An arginine on a strand of the target, a TIGR03067 domain-containing protein from Spirochaetia, offers its positive charge to the CDR2 loop of a 126-residue nanobody, while CDR3 runs along a neighbouring stretch of backbone. Every structure and binding verdict here comes from computation, not experiment.

The target: MGGGPQSDQETPLVPVPESLEERYLGHWSQGEDSECSISLIIERNDAGELTFRLSGARTAVSGHANATEQWIYLDEVASANFDASAGVLVFRNQGGPDNEPAISECDEKVIVLVPGKR

The starting nanobody: QVQLVESGGGPVEAGGSLRLSCAASGRTYNIILMAWFRQAPGKEREFLSVLYWSDGSTSIADSVKGRFTMSRDPAKITVYLQMNGLKPEDTAVYYCAAEPDTEKGKRVIFDELDDWGQGTQVTVSS

Modelled complex:
Amino acid sequence: MGGGPQSDQETPLVPVPESLEERYLGHWSQGEDSECSISLIIERNDAGELTFRLSGARTAVSGHANATEQWIYLDEVASANFDASAGVLVFRNQGGPDNEPAISECDEKVIVLVPGKR
Amino acid sequence: QVQLVESGGGPVEAGGSLRLSCAASGRTYNIILMAWFRQAPGKEREFLSVLYWSDGSTSIADSVKGRFTMSRDPAKITVYLQMNGLKPEDTAVYYCAAEPDTEKGKRVIFDELDDWGQGTQVTVSS
């Protein structure tokens, strides 16, 4: 694989390069404008796969995540858009097949999640 | 299936402390979380606390935050509920529950967990 600092990575079919996945890694929690308790942890498992744990006050879901430059998909249950200018995830609480909220006790459809790892 | 056995309940005076235990056995290798609930006579079952098995992190219901804490011993596949500053209102049967990881992407609703213990009675006298 050749190229200068600005070159394409070789594009497989084609997982997001690890640098793009890095923007999603860590702990995310609801910001001050939300009344819901939401925690999203995005990590790699021992096999190197991107995984998530999404938690509310009375609901949890975990599974595999798939990242693109602007979106992360949490299996088929939720998604979030990465806002690079603000450094936040815009989480969508209505991603399930039956339009069920991923966090059922939260009636907010869109929640801004901020970095909260400590 | 996971079998859960609670212990550590009993009578206690107001202001006292108790530590409840819940030991899991059976097909425990995929437990993703364990939780504590209680049910007083004539009342609905109340969620108290959850522990996520992957990292041991916990969440505590607001009604008991500051008085109750949850912890685990991973070697024994056991969780604990430390209850301090007990009040007569804490009198209830306390239940342990667990959710095995049976399907990725499945929502787990804490009030509907798969496996439940038989409960242990806590009675707080004034």

Residues are numbered sequentially along each chain, not by an antibody scheme. Each mutant is made from, and compared with, the best design so far, called the reference.

What happens when the binder's Lys104 changes to Leu? This CDR3 lysine rests against the target's Gly63. The mutant scores level with the reference and is not kept. Leucine makes the same contact, so the positive charge seems dispensable.

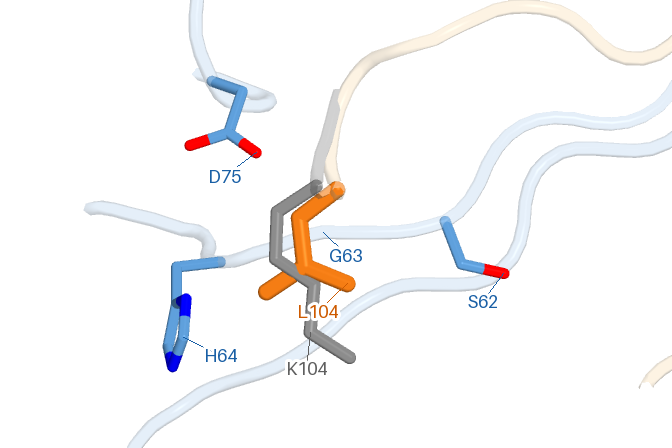
Lys104 to Leu near Gly63 and His64, with the old side chain gray, the new one orange and target residues blue. Dashes in these pictures mark polar contacts in a single prediction; the description keeps to bonds found in a majority of the models.

What about Asp55 to Tyr together with Arg107 to Val? In CDR2, Asp55 forms a salt bridge with the target's Arg53; in CDR3, Arg107 lies against the target's Glu100 and Ala102 and hydrogen-bonds to Pro101's backbone. The pair scores far below the reference, with no reliable docked position. Either lost charge could be responsible.

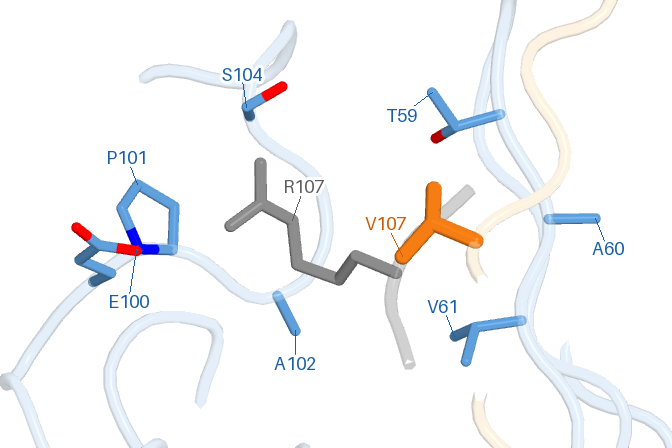
Arg107 to Val beside the target's Glu100, Pro101 and Ala102.

How does Lys104 to Glu fare? The lysine's contact is with the target's Gly63. By the model, this mutant is more likely to bind, and it becomes the reference. Glutamate packs on Gly63 and His64 and hydrogen-bonds to the histidine's side chain and backbone, while the binder's Arg107 gains contact with Thr59. The new bonds, which leucine's side chain cannot make, probably outweigh the like charge of the target's nearby Asp75.

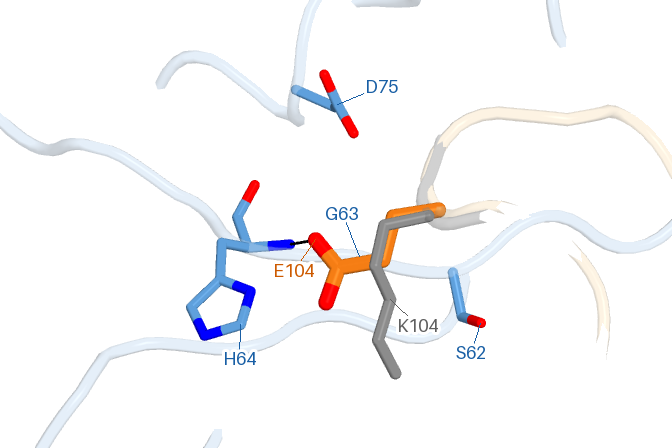
Lys104 to Glu beside the target's Gly63, His64 and Asp75.

What comes of Leu33 to Val? This CDR1 leucine only grazes the target's Ala60. The mutant falls far below the reference. Valine makes no lasting target contact, but so small a loss hardly explains the drop; leucine may help support the binder's loops.

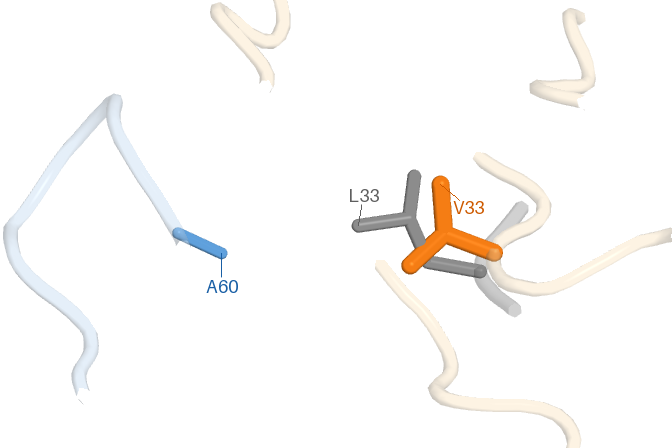
Leu33 to Val near the target's Ala60.

And Gly105 to Phe with Asp111 to Thr? In CDR3, Gly105 hydrogen-bonds through its backbone to the target's Ser62 backbone and to Asp75, while Asp111 forms a salt bridge with Arg58. The model rates this mutant far less likely to bind and cannot place it confidently. Crowding at 105, the lost charge at 111, or both could be the cause.

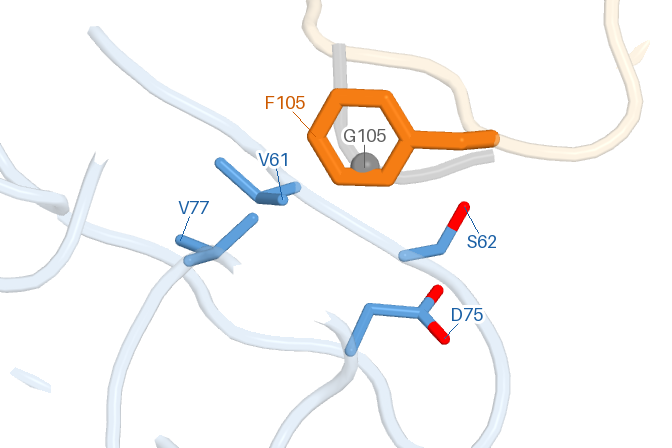
Gly105 to Phe near the target's Val61, Ser62 and Asp75.

What does Asp55 to Glu do? The aspartate pairs with the target's Arg53. The mutant scores below the reference. Glutamate keeps that salt bridge, but the binder's Arg107 loses its packing and salt bridge with Glu100. Perhaps the longer side chain shifts how the nanobody sits.

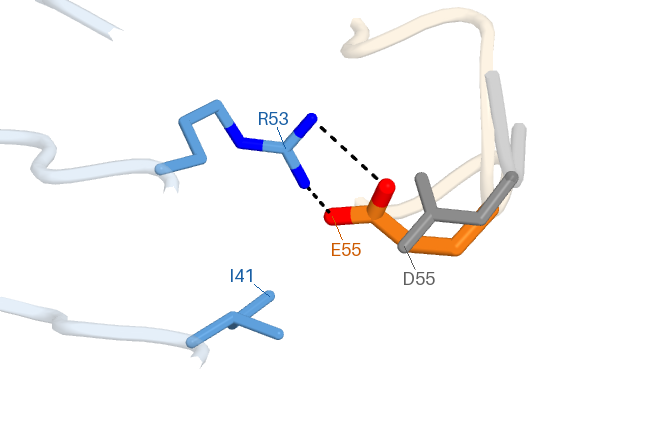
Asp55 to Glu beside the target's Ile41 and Arg53.

Where does Gly105 to Arg lead? The glycine's backbone bonds to the target's Ser62 and Asp75. The result scores far below the reference. Arginine merely brushes Ser62, the binder's Glu104 loses Gly63 and the His64 backbone, and framework Phe47 leaves Arg58. This close backbone approach apparently has no room for a large side chain.

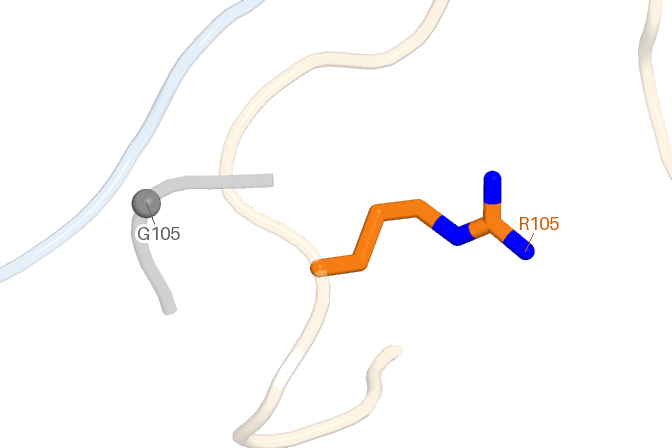
Gly105 to Arg, with the old binder laid onto the new pose and no target residue near enough to draw.

What if Ile32 changes to Tyr? This CDR1 isoleucine has no consistent contact with the target. The mutant scores above the reference and replaces it. Tyrosine lies against the target's Ala60 and Ser62 and hydrogen-bonds to Ser62, so its longer reach and polar tip probably put an idle position to use.

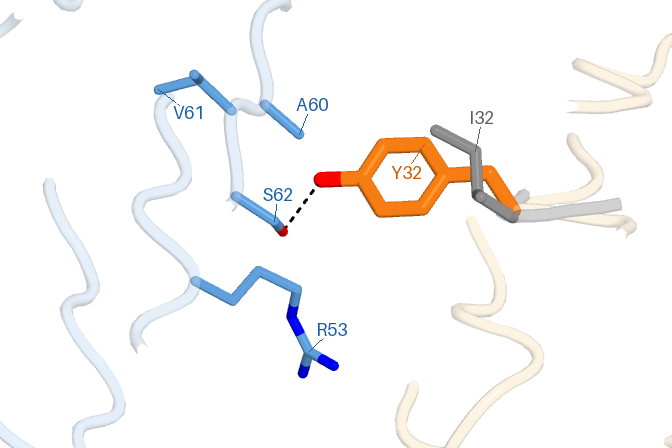
Ile32 to Tyr beside the target's Ala60, Val61 and Ser62.

How do Ser57 to Glu and Ser59 to Tyr fare together? Both lie in CDR2, where Ser57 hydrogen-bonds to the target's Arg53 and Ser59 has no stable partner. The model finds this mutant more likely to bind, and both changes carry forward. Glu57 forms a salt bridge with Arg53, and Tyr59 packs against the target's Ser37, Ala57 and Arg118. Charge pairing and added surface are both plausible gains, but their shares cannot be separated.

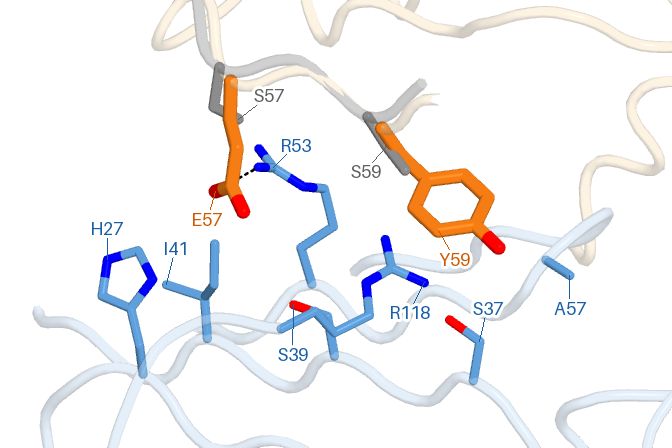
Ser57 to Glu and Ser59 to Tyr near the target's Ser37, Arg53, Ala57 and Arg118.

What does Asp55 to Tyr do alone? The aspartate now shares the target's Arg53 with Glu57. This mutant lands far below the reference. Tyrosine only skims the target's Glu43 and Arg53, the binder's Ser54 loses its hydrogen bond to Arg53, and Tyr59 leaves Ser37 and Arg118. Given the glutamate result too, the position seems to need both negative charge and a short side chain.

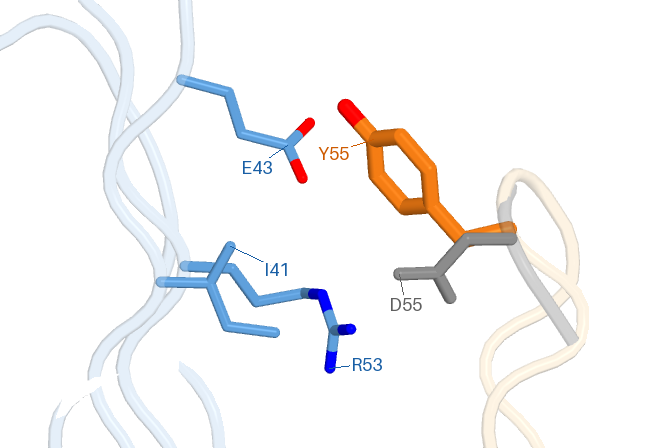
Asp55 to Tyr beside the target's Ile41, Glu43 and Arg53.

What about Lys106 to Phe with Phe110 to Asp? In CDR3, Lys106 lightly touches the target's Ala60 and Val61, while Phe110 covers Ala57 through Ala60 and bonds backbone to backbone with Arg58. The pair is far less likely to bind, by the model, and finds no dependable pose. The lost aromatic packing is the natural suspect, though the change at 106 may contribute.

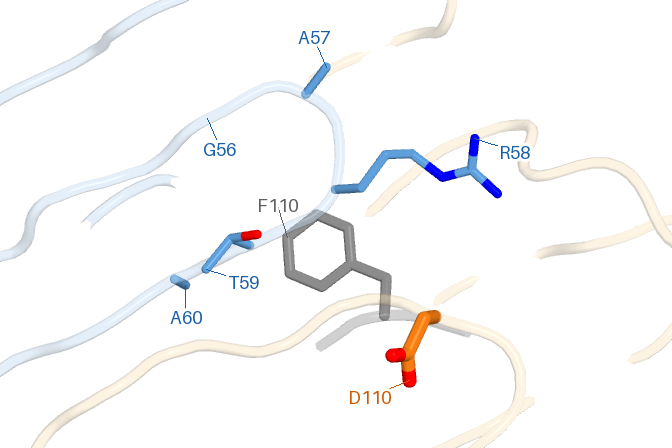
Phe110 to Asp near the target's Ala57 through Ala60, with the mutant laid onto the earlier design's pose.

And Phe110 to Lys by itself? The ring lies across the target's Ala57, Arg58, Thr59 and Ala60. The mutant scores far below the reference, and its placement is uncertain. With either charge faring badly here, this patch probably needs a broad nonpolar side chain.

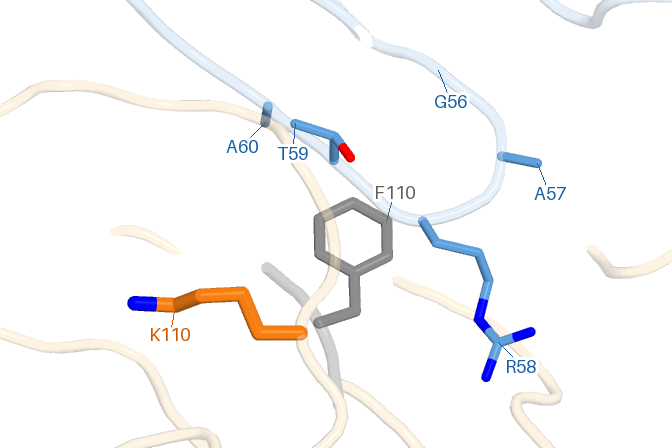
Phe110 to Lys near the target's Ala57 through Ala60, with the mutant laid onto the earlier design's pose.

What follows from Tyr32 to His? The tyrosine packs on the target's Ala60 and Ser62 and hydrogen-bonds to the serine. By the model, binding becomes less likely. Histidine makes only glancing contact with Arg53 and Ser62, and is probably too short to do tyrosine's job.

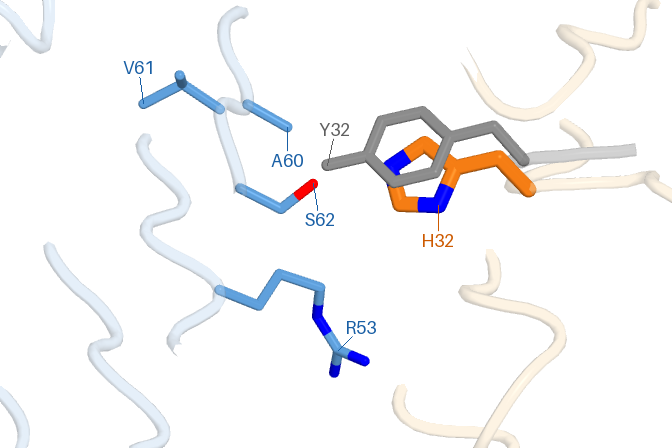
Tyr32 to His near the target's Arg53, Ala60 and Ser62.

How does Tyr52 to Phe compare? This CDR2 tyrosine rests on the target's Arg53 and Ala60 and hydrogen-bonds to Ser55. The two designs score about alike, so tyrosine stays. Phenylalanine packs against all three residues, suggesting that the ring matters more than the hydroxyl.

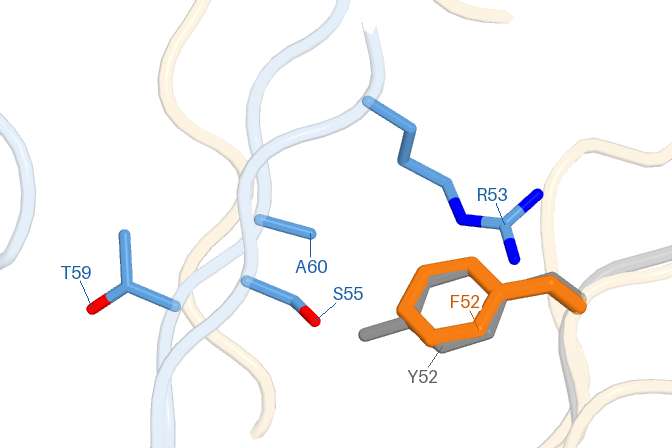
Tyr52 to Phe beside the target's Arg53, Ser55 and Ala60.

What happens with Tyr32 to Trp? Tyrosine supplies packing on the target's Ala60 and Ser62 and a hydrogen bond to Ser62. The mutant scores below the reference. Tryptophan covers Ala60, Val61 and Ser62 but lacks that bond; the binder's Gly105 also loses its bond to Asp75, and Ile109 its contact with Thr59. The extra bulk may nudge CDR3 aside.

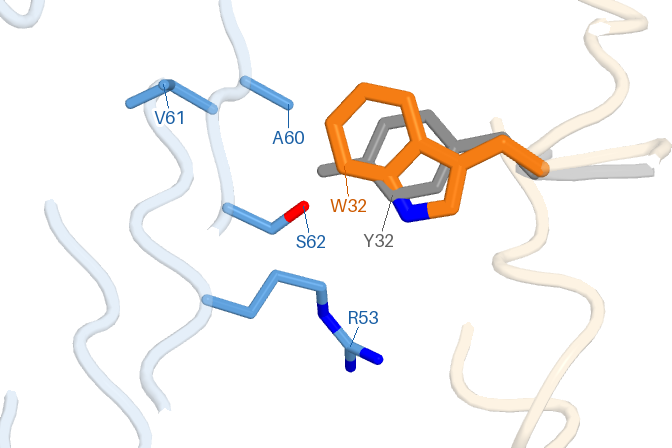
Tyr32 to Trp beside the target's Ala60, Val61 and Ser62.

What does Ile109 to Arg bring? This CDR3 isoleucine leans on the target's Thr59. The model sees little difference, and the reference stands. Arginine hydrogen-bonds to the target's Ser104, and the binder's Glu104 gains a bond to His64's backbone, but Arg107 trades its salt bridge with Glu100 for a bond to that residue's backbone. Gains and losses appear to cancel.

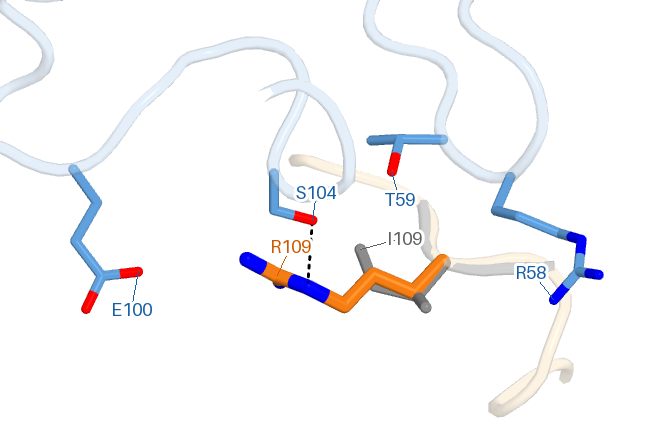
Ile109 to Arg near the target's Thr59, Glu100 and Ser104.

What about Lys106 to Tyr with Val108 to Arg? Lys106 grazes the target's Ala60 and Val61, and Val108 pairs its backbone with Ala60's. The mutant scores far below the reference, without a convincing docked arrangement. Larger side chains may disrupt the backbone pairing, but neither change is tested alone.

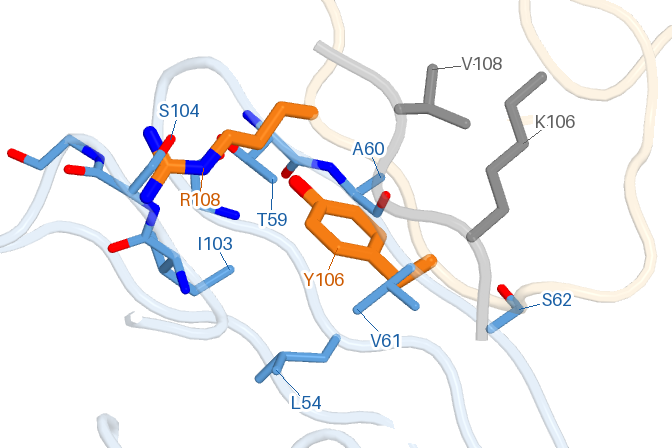
Lys106 to Tyr and Val108 to Arg near the target's Thr59 through Ser62, with the mutant laid onto the earlier design's pose.

The best design overall combines Ile32 to Tyr, Ser57 to Glu, Ser59 to Tyr and Lys104 to Glu. It scores far above the start, with a confidently predicted interface.

Its sequence: QVQLVESGGGPVEAGGSLRLSCAASGRTYNIYLMAWFRQAPGKEREFLSVLYWSDGETYIADSVKGRFTMSRDPAKITVYLQMNGLKPEDTAVYYCAAEPDTEEGKRVIFDELDDWGQGTQVTVSS

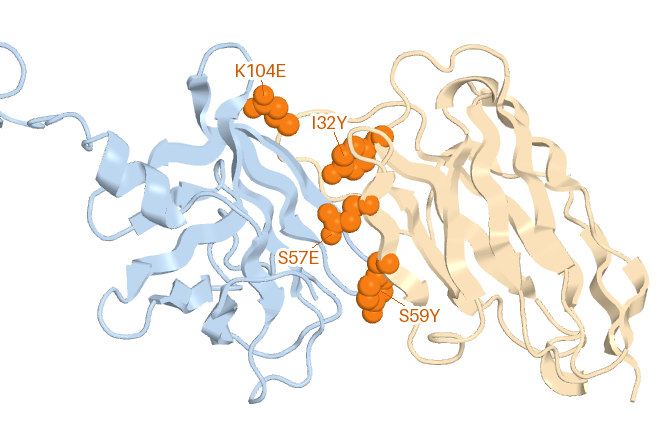
The final complex, with the target pale blue, the binder pale orange and the changed side chains as orange spheres.

What does this target want from a binder? The predictions favor surrounding its Arg53 with a short acid at binder position 55, a serine at 54 and an aromatic ring at 52. Glu57 and Tyr59 extend that patch, though they are supported only as a pair.

Along the target's Arg58 to Ser62, the favored binder pairs backbones through Gly105, Val108 and Phe110, whose ring covers the adjoining surface. Tyr32 reaches the target's Ser62 and Glu104 reaches His64, while Arg107 and Asp111 meet the opposite charges of Glu100 and Arg58, although neither is changed alone.

The model disfavors bulk at binder position 105, charge at 110, a longer or aromatic residue at 55, valine at 33, and histidine or tryptophan in place of Tyr32.